# Editing a minibinder against a Streptomyces restriction endonuclease

Look first at an arginine on one of the target's helices. In the starting model it hydrogen-bonds to the backbone of a binder loop, while a leucine from that same loop rests against it. Our target is a restriction endonuclease from Streptomyces, possibly just one domain of it, and our binder has 75 residues.

The target sequence: MDGYADRRYAATRGAAAAAGGAVWGHRRQQQLTGDRVRQQALRYGLPQLDALHHRDFEYAIRDLMLRDGCTDARQIGGAGDNGADVLATDPLGRTWVIQAKHRNDGDRGPTIGTPDLQLVNGTARHTVLVVTNGRFTTHCPPLAQQLHMHLADRRTLSTWASGGRPLWELLPKIPPPRKGR

The starting binder: MRSPFFLVFRTPDGGRTSLTVSTGSDRSTPAEARAEARRRAEAYARKHGLELERVINLSEDLSDEDEDLIEEINR

Co-folded model of the target and the binder:
Amino acid sequence: MDGYADRRYAATRGAAAAAGGAVWGHRRQQQLTGDRVRQQALRYGLPQLDALHHRDFEYAIRDLMLRDGCTDARQIGGAGDNGADVLATDPLGRTWVIQAKHRNDGDRGPTIGTPDLQLVNGTARHTVLVVTNGRFTTHCPPLAQQLHMHLADRRTLSTWASGGRPLWELLPKIPPPRKGR
Amino acid sequence: MRSPFFLVFRTPDGGRTSLTVSTGSDRSTPAEARAEARRRAEAYARKHGLELERVINLSEDLSDEDEDLIEEINR
């Protein structure tokens, strides 16, 4: 079952309601983390996310990182060394390298499999995330743990996009670094 | 500059709904991003039988009216 933390959050609005977006481009990025009204507007529902074109989905991910306090968050469209779509630095100084795997049919579209994870794994020096509005195969979580990367599936993305909590509060802890690193 | 816009629509039953989109590119002026957001909002309204009421650029200072509207819709 969805288990989607509804008991921890206030009511969800109907599926037609849309929420969320980011505020940036000015000297006001610090205001984004404290601005209650913009944080209310910086919410996305799953139906909205499903309907986006893939590039707009990448910008939605960037917007959510900005909302969470990653003031340098930027969409780069796969131009980086490891195919990242979004780069961001969180308030703890960690660099996030994010790949977005968008499915217009949401959880009814093709699954994301382990080959997709291997294409994004470029370096252990960054916090690596693969985000989808769809579903990962059951083989993805063990591989992600082995590769020290995070996965945000449809359920996690929905919680994250609905607002109120930064991404890193929703993700399982990464194992300690390998010896000698 | 690519900017997030909060789009507000009237529904046929007299209520409101919203959609957030980001438009423009790194090289777009605010006016170009707004024009694209309006075009997408109008297309969305036609597709879903809605009436476009407001286009709010979240990258700019928000008026009290816009803030109240965002809060009311997301309540």
């Amino acid at each position: 079952m969805d288990g989607y933390a509804d008991r921890r959050y206030a009511a969800t609005r109907g599926a037609a309601a849309a929420a969320g977006g980011a505020v940036w481009g000015h000297r006001r990025q610090q205001q984004l983390t404290g601005d209650r009204v913009r944080q209310q507007a910086l919410r996305y529902g799953l139906p909205q996310l499903d309907a986006l074109h893939h590039r707009d989905f990448e910008y939605a991910i960037r917007d959510l990182m900005l909302r969470d306090g990653c003031t340098d968050a930027r969409q780069i469209g796969g131009a980086g060394d490891n195919g990242a779509d979004v780069l961001a630095t969180d308030p703890l100084g960690r660099t996030w390298v994010i790949q977005a795997k968008h499915r217009n049919d949401g959880d009814r579209g093709p699954t994301i499999g382990t080959p997709d994870l291997q294409l994004v794994n470029g370096t252990a020096r960054h916090t690596v995330l693969v985000v989808t509005n769809g579903r990962f195969t059951t083989h993805c979580p063990p591989l992600a743990q082995q590769l020290h990367m995070h996965l945000a599936d449809r359920r996690t993305l929905s919680t994250w996009a609905s607002g109120g909590r930064p991404l890193w509060e929703l993700l399982p802890k990464i194992p300690p670094p390998r010896k000698g690193r | 500059m690519r900017s997030p816009f909060f789009l507000v629509f009237r529904t046929p039953d007299g209520g409101r709904t919203s959609l957030t989109v980001s438009t423009g590119s790194d090289r777009s002026t605010p006016a170009e991003a707004r024009a694209e957001a309006r075009r997408r909002a109008e297309a969305y309204a036609r597709k879903h039988g809605l009436e476009l009421e407001r286009v709010i650029n979240l990258s700019e200072d928000l008026s009290d009216e816009d803030e109240d509207l965002i809060e009311e819709i997301n309540r």

Every structure here is computed, and each gain or loss in binding is a prediction that no experiment has checked.

That arginine is R38. Beside it, the target's V37 and A41 offer small nonpolar surfaces, while its Y44, Q48, D56, Y59 and D63 meet the binder's strands and amino end. Each step edits the binder and compares the result with the parent sequence, meaning the best design so far.

## Step 1: F6->Q + L58->F

F6, on the binder's first strand, rests against the target's A41. So does the binder's loop residue L58, which also makes a backbone hydrogen bond to target R38. With both replaced, the design is predicted to bind worse. No reliable pose emerges, so we cannot read new contacts. A polar amide may suit A41 poorly, or a ring at 58 may crowd it.

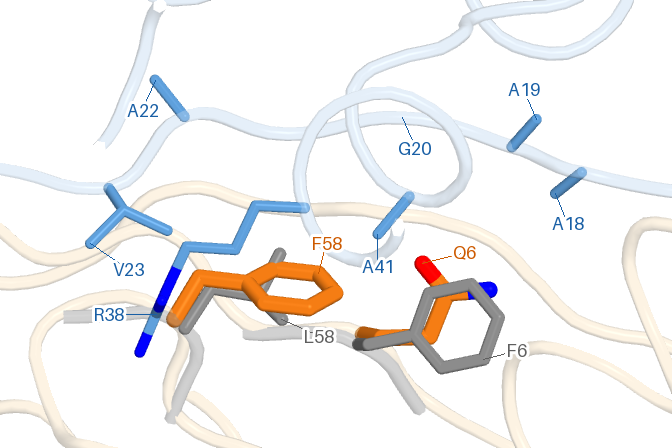
F6->Q + L58->F, overlaid on the parent's pose near target R38 and A41, with old side chains gray, new ones orange and target residues blue. Here and below, any dashes link polar atoms that lie close in one sampled model; the description keeps to bonds found in a majority of the models.

## Step 2: F6->Y + T20->V

Again we edit F6, the ring on target A41, now together with T20, a second-strand residue that lies against target Y44 and hydrogen-bonds through its backbone to Q48. This pair is predicted to improve binding and gives us a new parent sequence. The pose shifts, Y6 stays on A41, and V20 keeps threonine's contacts while adding the target's L42. Trading a hydroxyl for a methyl plausibly suits that nonpolar neighbor, though neither edit is tested alone.

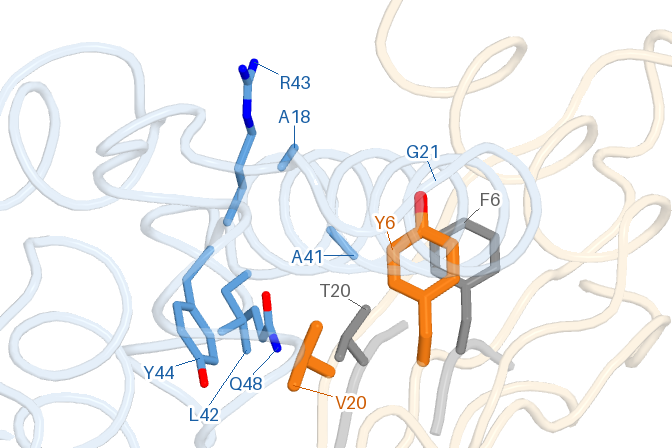
F6->Y + T20->V beside target A41, L42, Y44 and Q48.

## Step 3: R2->L

Near the binder's amino end, R2 forms a salt bridge with target D56 and leans on Y59. The leucine version is predicted to bind more weakly, and its placement is uncertain. Leucine could still cover a ring, but it has no charge to offer D56, which is the likely cost.

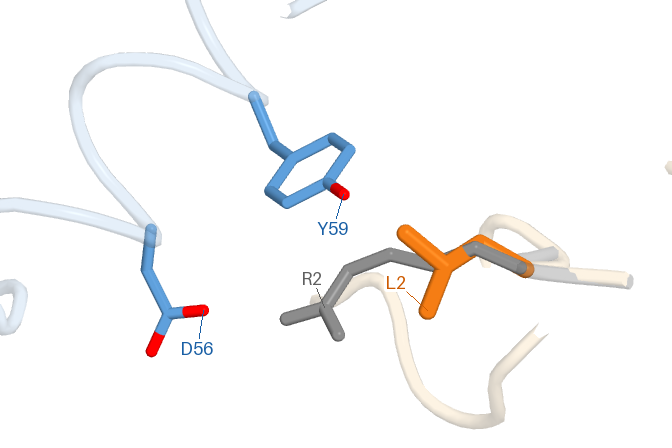
R2->L, overlaid on the parent's pose near target D56 and Y59.

## Step 4: R2->I + L58->Y

Here we replace R2, the partner of target D56 and Y59, along with L58, which in the parent sequence meets target R38, A41 and L42. The combination is predicted to impair binding severely, and no trustworthy pose results. Losing the salt bridge and forcing a larger ring into the loop could both contribute.

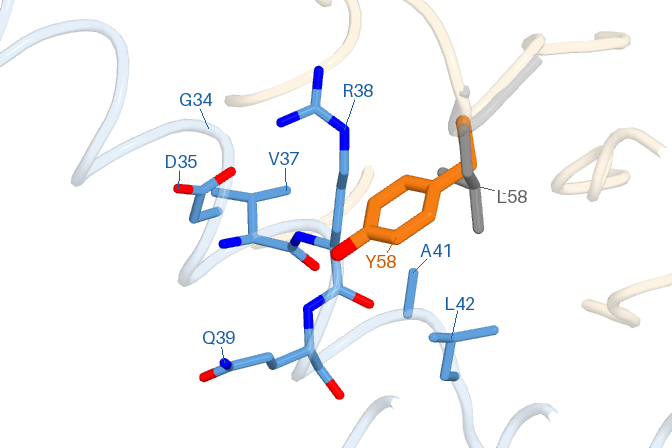
L58->Y, overlaid on the parent's pose near target R38, A41 and L42.

## Step 5: P4->Y + L62->E

The binder's P4 sits against target L42, and its L62 covers target V37 and R38. Editing both gives a design predicted to bind far worse, without a dependable pose. Glutamate might seem a natural partner for R38, but it would also put a charge beside nonpolar V37. Tyrosine, meanwhile, may be too large for proline's place.

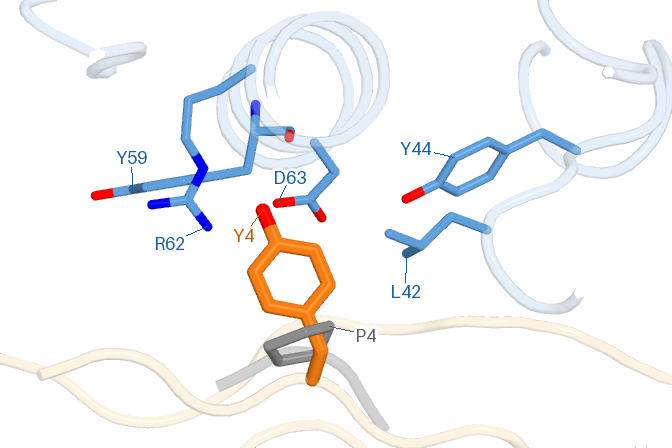
P4->Y, overlaid on the parent's pose near target L42, Y44 and D63.

## Step 6: R2->E

We return to R2 and its contacts with target D56 and Y59, this time reversing the charge. Glutamate is predicted to impair binding, and the model cannot place the binder with confidence. An acid facing D56 should be repelled. Together with the leucine result, this suggests that the positive charge matters.

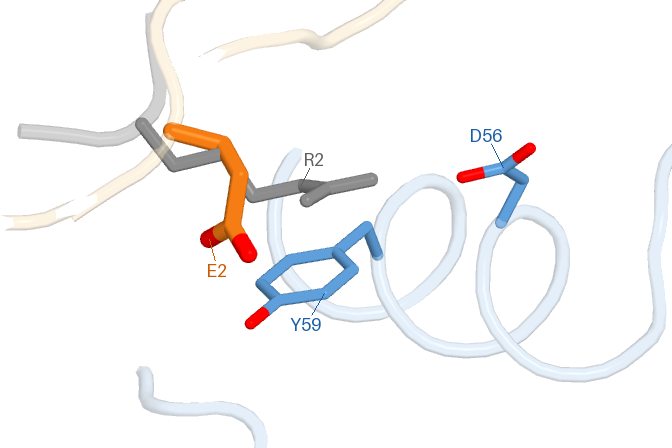
R2->E, overlaid on the parent's pose near target D56 and Y59.

## Step 7: L62->W + E67->S

Both of these binder residues touch the target's V37, and L62 also reaches R38. The edited design is predicted to bind worse. With no settled pose, we can only infer why: tryptophan may be too bulky, or short serine may leave V37 less covered.

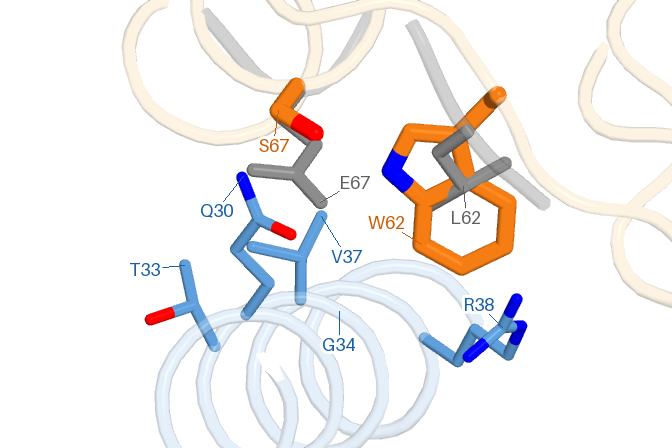
L62->W + E67->S, overlaid on the parent's pose near target G34, V37 and R38.

## Step 8: S22->M + L62->V

The binder's S22 hydrogen-bonds to target D63, while its L62 lies over V37 and R38. These edits are predicted to weaken binding greatly, leaving the pose unresolved. Methionine lacks serine's hydroxyl and valine has less reach than leucine, but we cannot divide the blame.

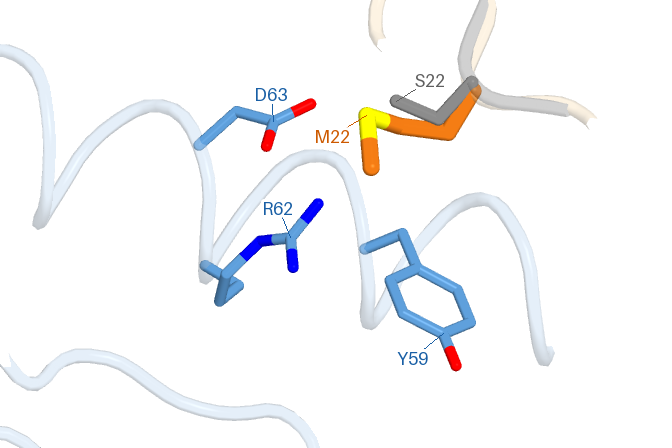
S22->M, overlaid on the parent's pose near target Y59, R62 and D63.

## Step 9: I70->D

On the binder's second helix, I70 presses against target V37 and A41. With aspartate there, the design is predicted to bind far more weakly, and no convincing complex forms. Burying a carboxylate against methyl groups would strip away its water and give it no partner in return.

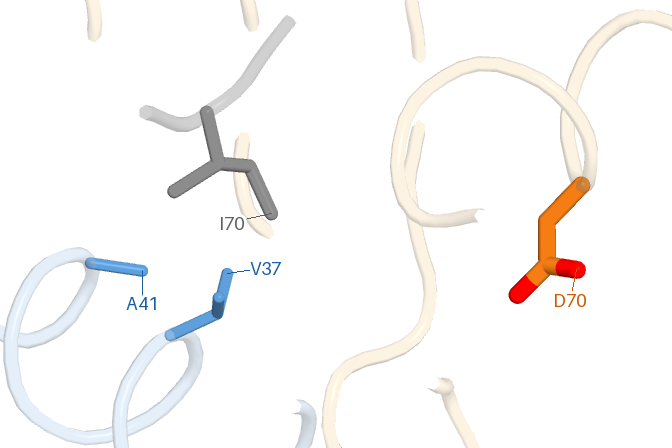
I70->D, overlaid on the parent's pose near target V37 and A41.

## Step 10: N74->L

One turn along that helix, N74 touches the target's Q40. Leucine is predicted to bind better, so we carry it forward. The pose shifts, and L74 still lies against Q40; later models also show it on A41. It probably extends the nonpolar face of the helix that carries I70.

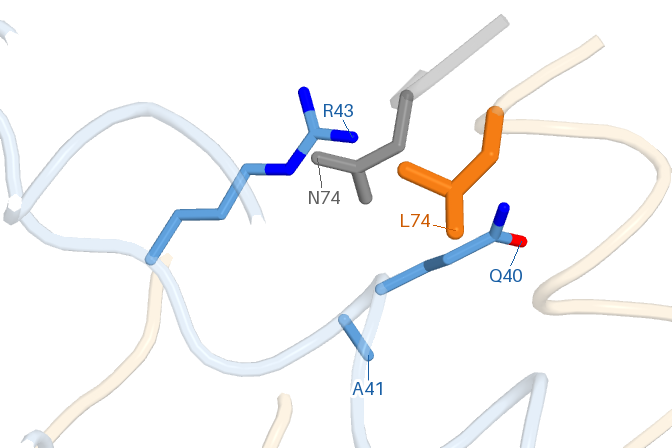
N74->L beside target Q40, A41 and R43.

## Step 11: P4->Q

Now we edit P4, which contacts target L42, on its own. Glutamine is predicted to impair binding sharply, and the resulting pose is unreliable. Proline's compact ring may fit against L42, or its rigidity may hold the start of the strand in shape. Neither glutamine nor the earlier tyrosine would preserve those features.

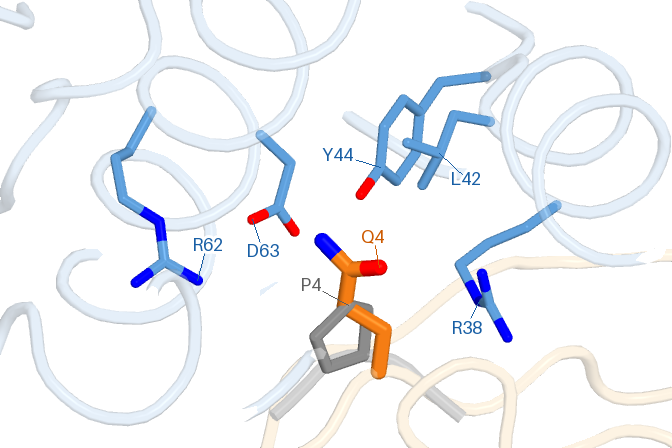
P4->Q near target L42, Y44 and D63.

## Step 12: L19->R

In the current parent sequence, L19 only grazes the target's Q48. The arginine design is predicted to bind more tightly and becomes the parent sequence. The pose shifts, yet R19 makes just as light a contact with Q48 in this model. The contacts do not explain the gain.

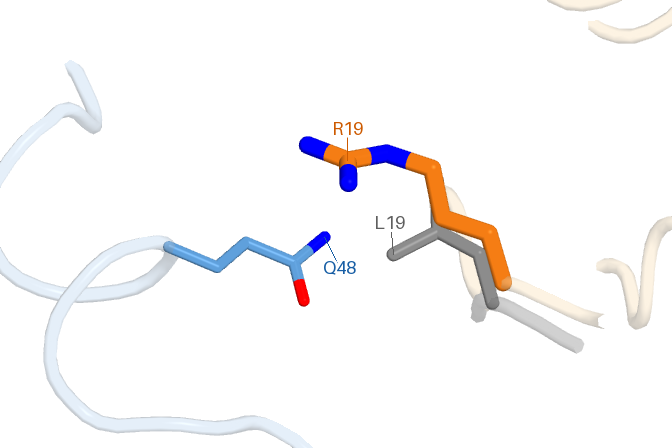
L19->R beside target Q48.

## Step 13: L58->Q

L58 nestles against target A41 and L42, with its backbone bonded to R38. Changing it alone to glutamine gives a design predicted to bind much worse, with no clear pose. Glutamine has the same backbone groups, so the side chain is the likely issue. A polar amide seems a poor match here, and the earlier designs with rings at 58 hint that size matters too.

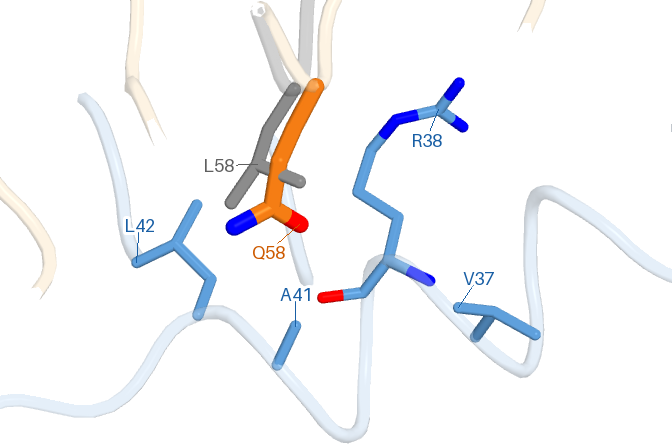
L58->Q, overlaid on the parent's pose near target R38, A41 and L42.

## Step 14: Y6->V

The ring of the binder's Y6 rests on target A41. Shrinking it to valine is predicted to impair binding greatly. V6 hardly reaches A41, and elsewhere the binder's L62 loses its contact with target V37. Being nonpolar is apparently not enough: this position seems to need the reach and breadth of a ring.

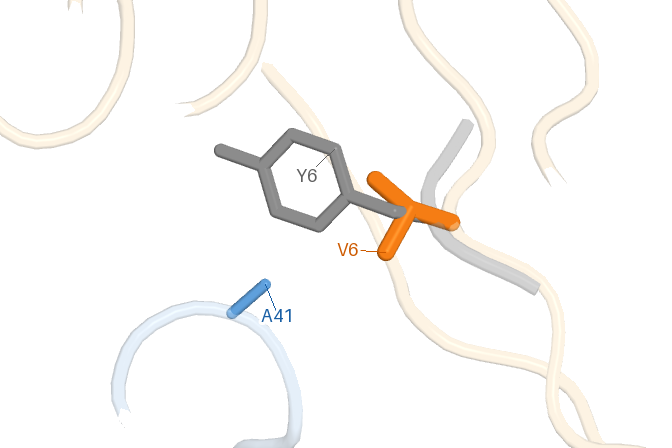
Y6->V beside target A41.

## Step 15: I70->S

Back at I70, whose partners have been target V37 and A41, we try a small, uncharged side chain. The serine design is predicted to bind far worse and finds no credible pose. So aspartate's charge is probably not the whole story, since both replacements remove hydrophobic bulk.

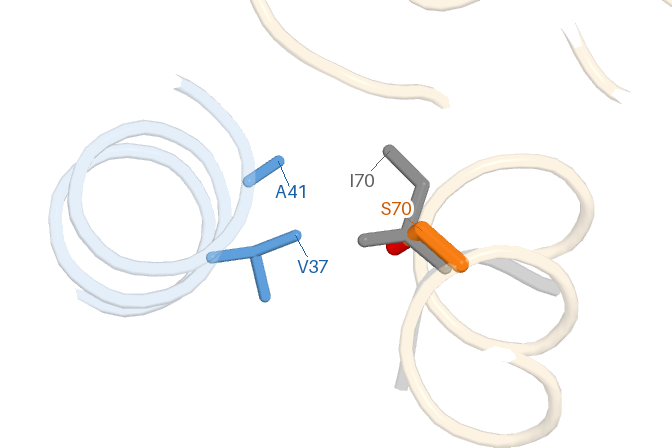
I70->S, overlaid on the parent's pose near target V37 and A41.

## Step 16: L62->F + L74->Y

The binder's L62 now touches target V37, and its L74 touches Q40 and A41. With rings at both positions, predicted binding is essentially unchanged, and we keep the parent sequence. F62 spreads across the target's G34, V37 and R38, while Y74 keeps Q40 and exchanges A41 for R43. The rings may simply be tolerated, or a gain at one may offset a loss at the other.

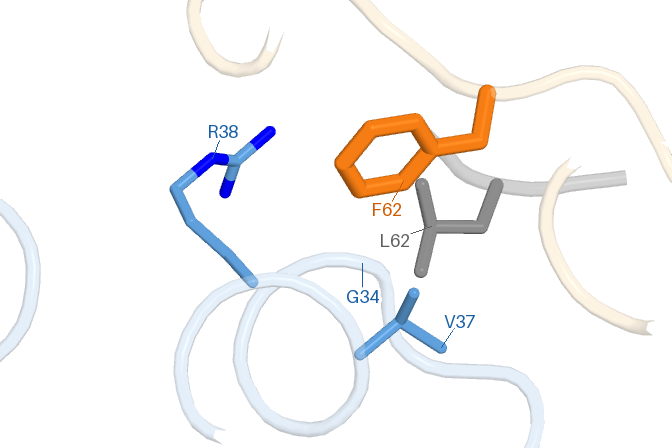
L62->F beside target G34, V37 and R38.

## Step 17: R40->E + D61->L

The binder's R40 starts out in a salt bridge with target D56, but by now has no lasting contact with the target. Its D61 just brushes target R38. Together, the edits are predicted to improve binding, and both are kept. E40 also lacks a stable contact and L61 remains at the fringe of R38, but the binder's L58 now packs against that arginine. The loop may be settling more snugly, though we cannot credit either edit separately.

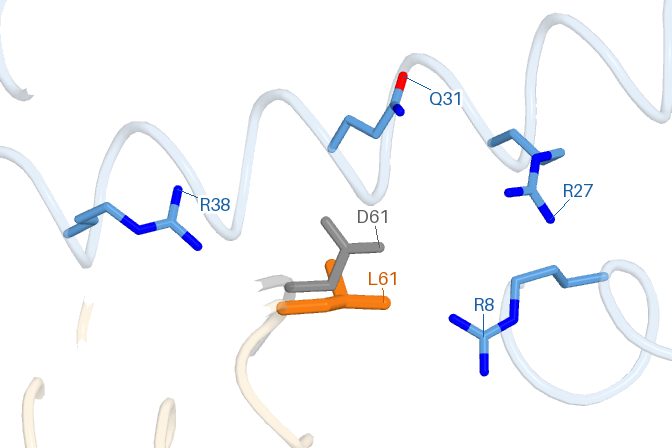
D61->L near target R27, Q31 and R38.

## Step 18: R19->Y

In this parent sequence, R19 lies against the target's Q48. Tyrosine in its place is predicted to bind much more weakly, so arginine stays. Y19 keeps the packing and even adds a hydrogen bond to Q48, so the contacts do not account for the loss. An extra bond in a model is no guarantee of a better design.

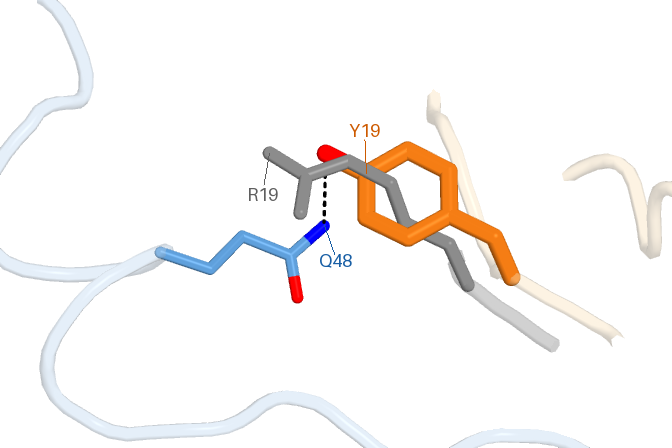
R19->Y beside target Q48.

## The final design

The best design comes from step 17 and carries F6->Y + L19->R + T20->V + R40->E + D61->L + N74->L. It is predicted to bind far better than the starting binder, and its interface is modelled with confidence.

Its sequence: MRSPFYLVFRTPDGGRTSRVVSTGSDRSTPAEARAEARREAEAYARKHGLELERVINLSELLSDEDEDLIEEILR

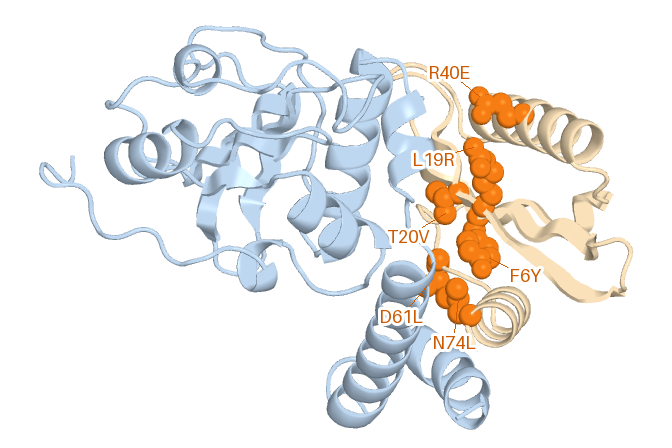
The whole final complex, with the target pale blue, the binder pale orange and the side chains that differ from the start as orange spheres.

## What this target wants

The predictions favor nonpolar cover for the target's V37, A41 and L42, with side chains of the right size. On the binder, that means an aromatic ring at 6, proline at 4, leucine at 58 and isoleucine at 70. Leucine at 62 covers V37, and leucine is preferred to asparagine at 74. Valine at 20 suits the area around target Y44, though its support comes from a paired edit.

Around this patch, the predictions favor keeping the binder's R2 opposite target D56 and Y59, and arginine at 19, for reasons the contacts leave open. The final model also has binder S22 bonded to target D63, and backbone hydrogen bonds from binder L58 and E60 to target R38 and from V20 to Q48.

They argue against removing or reversing the charge at binder position 2, putting polar side chains at 4, 58 or 70, shrinking the ring at 6, or placing tyrosine at 19.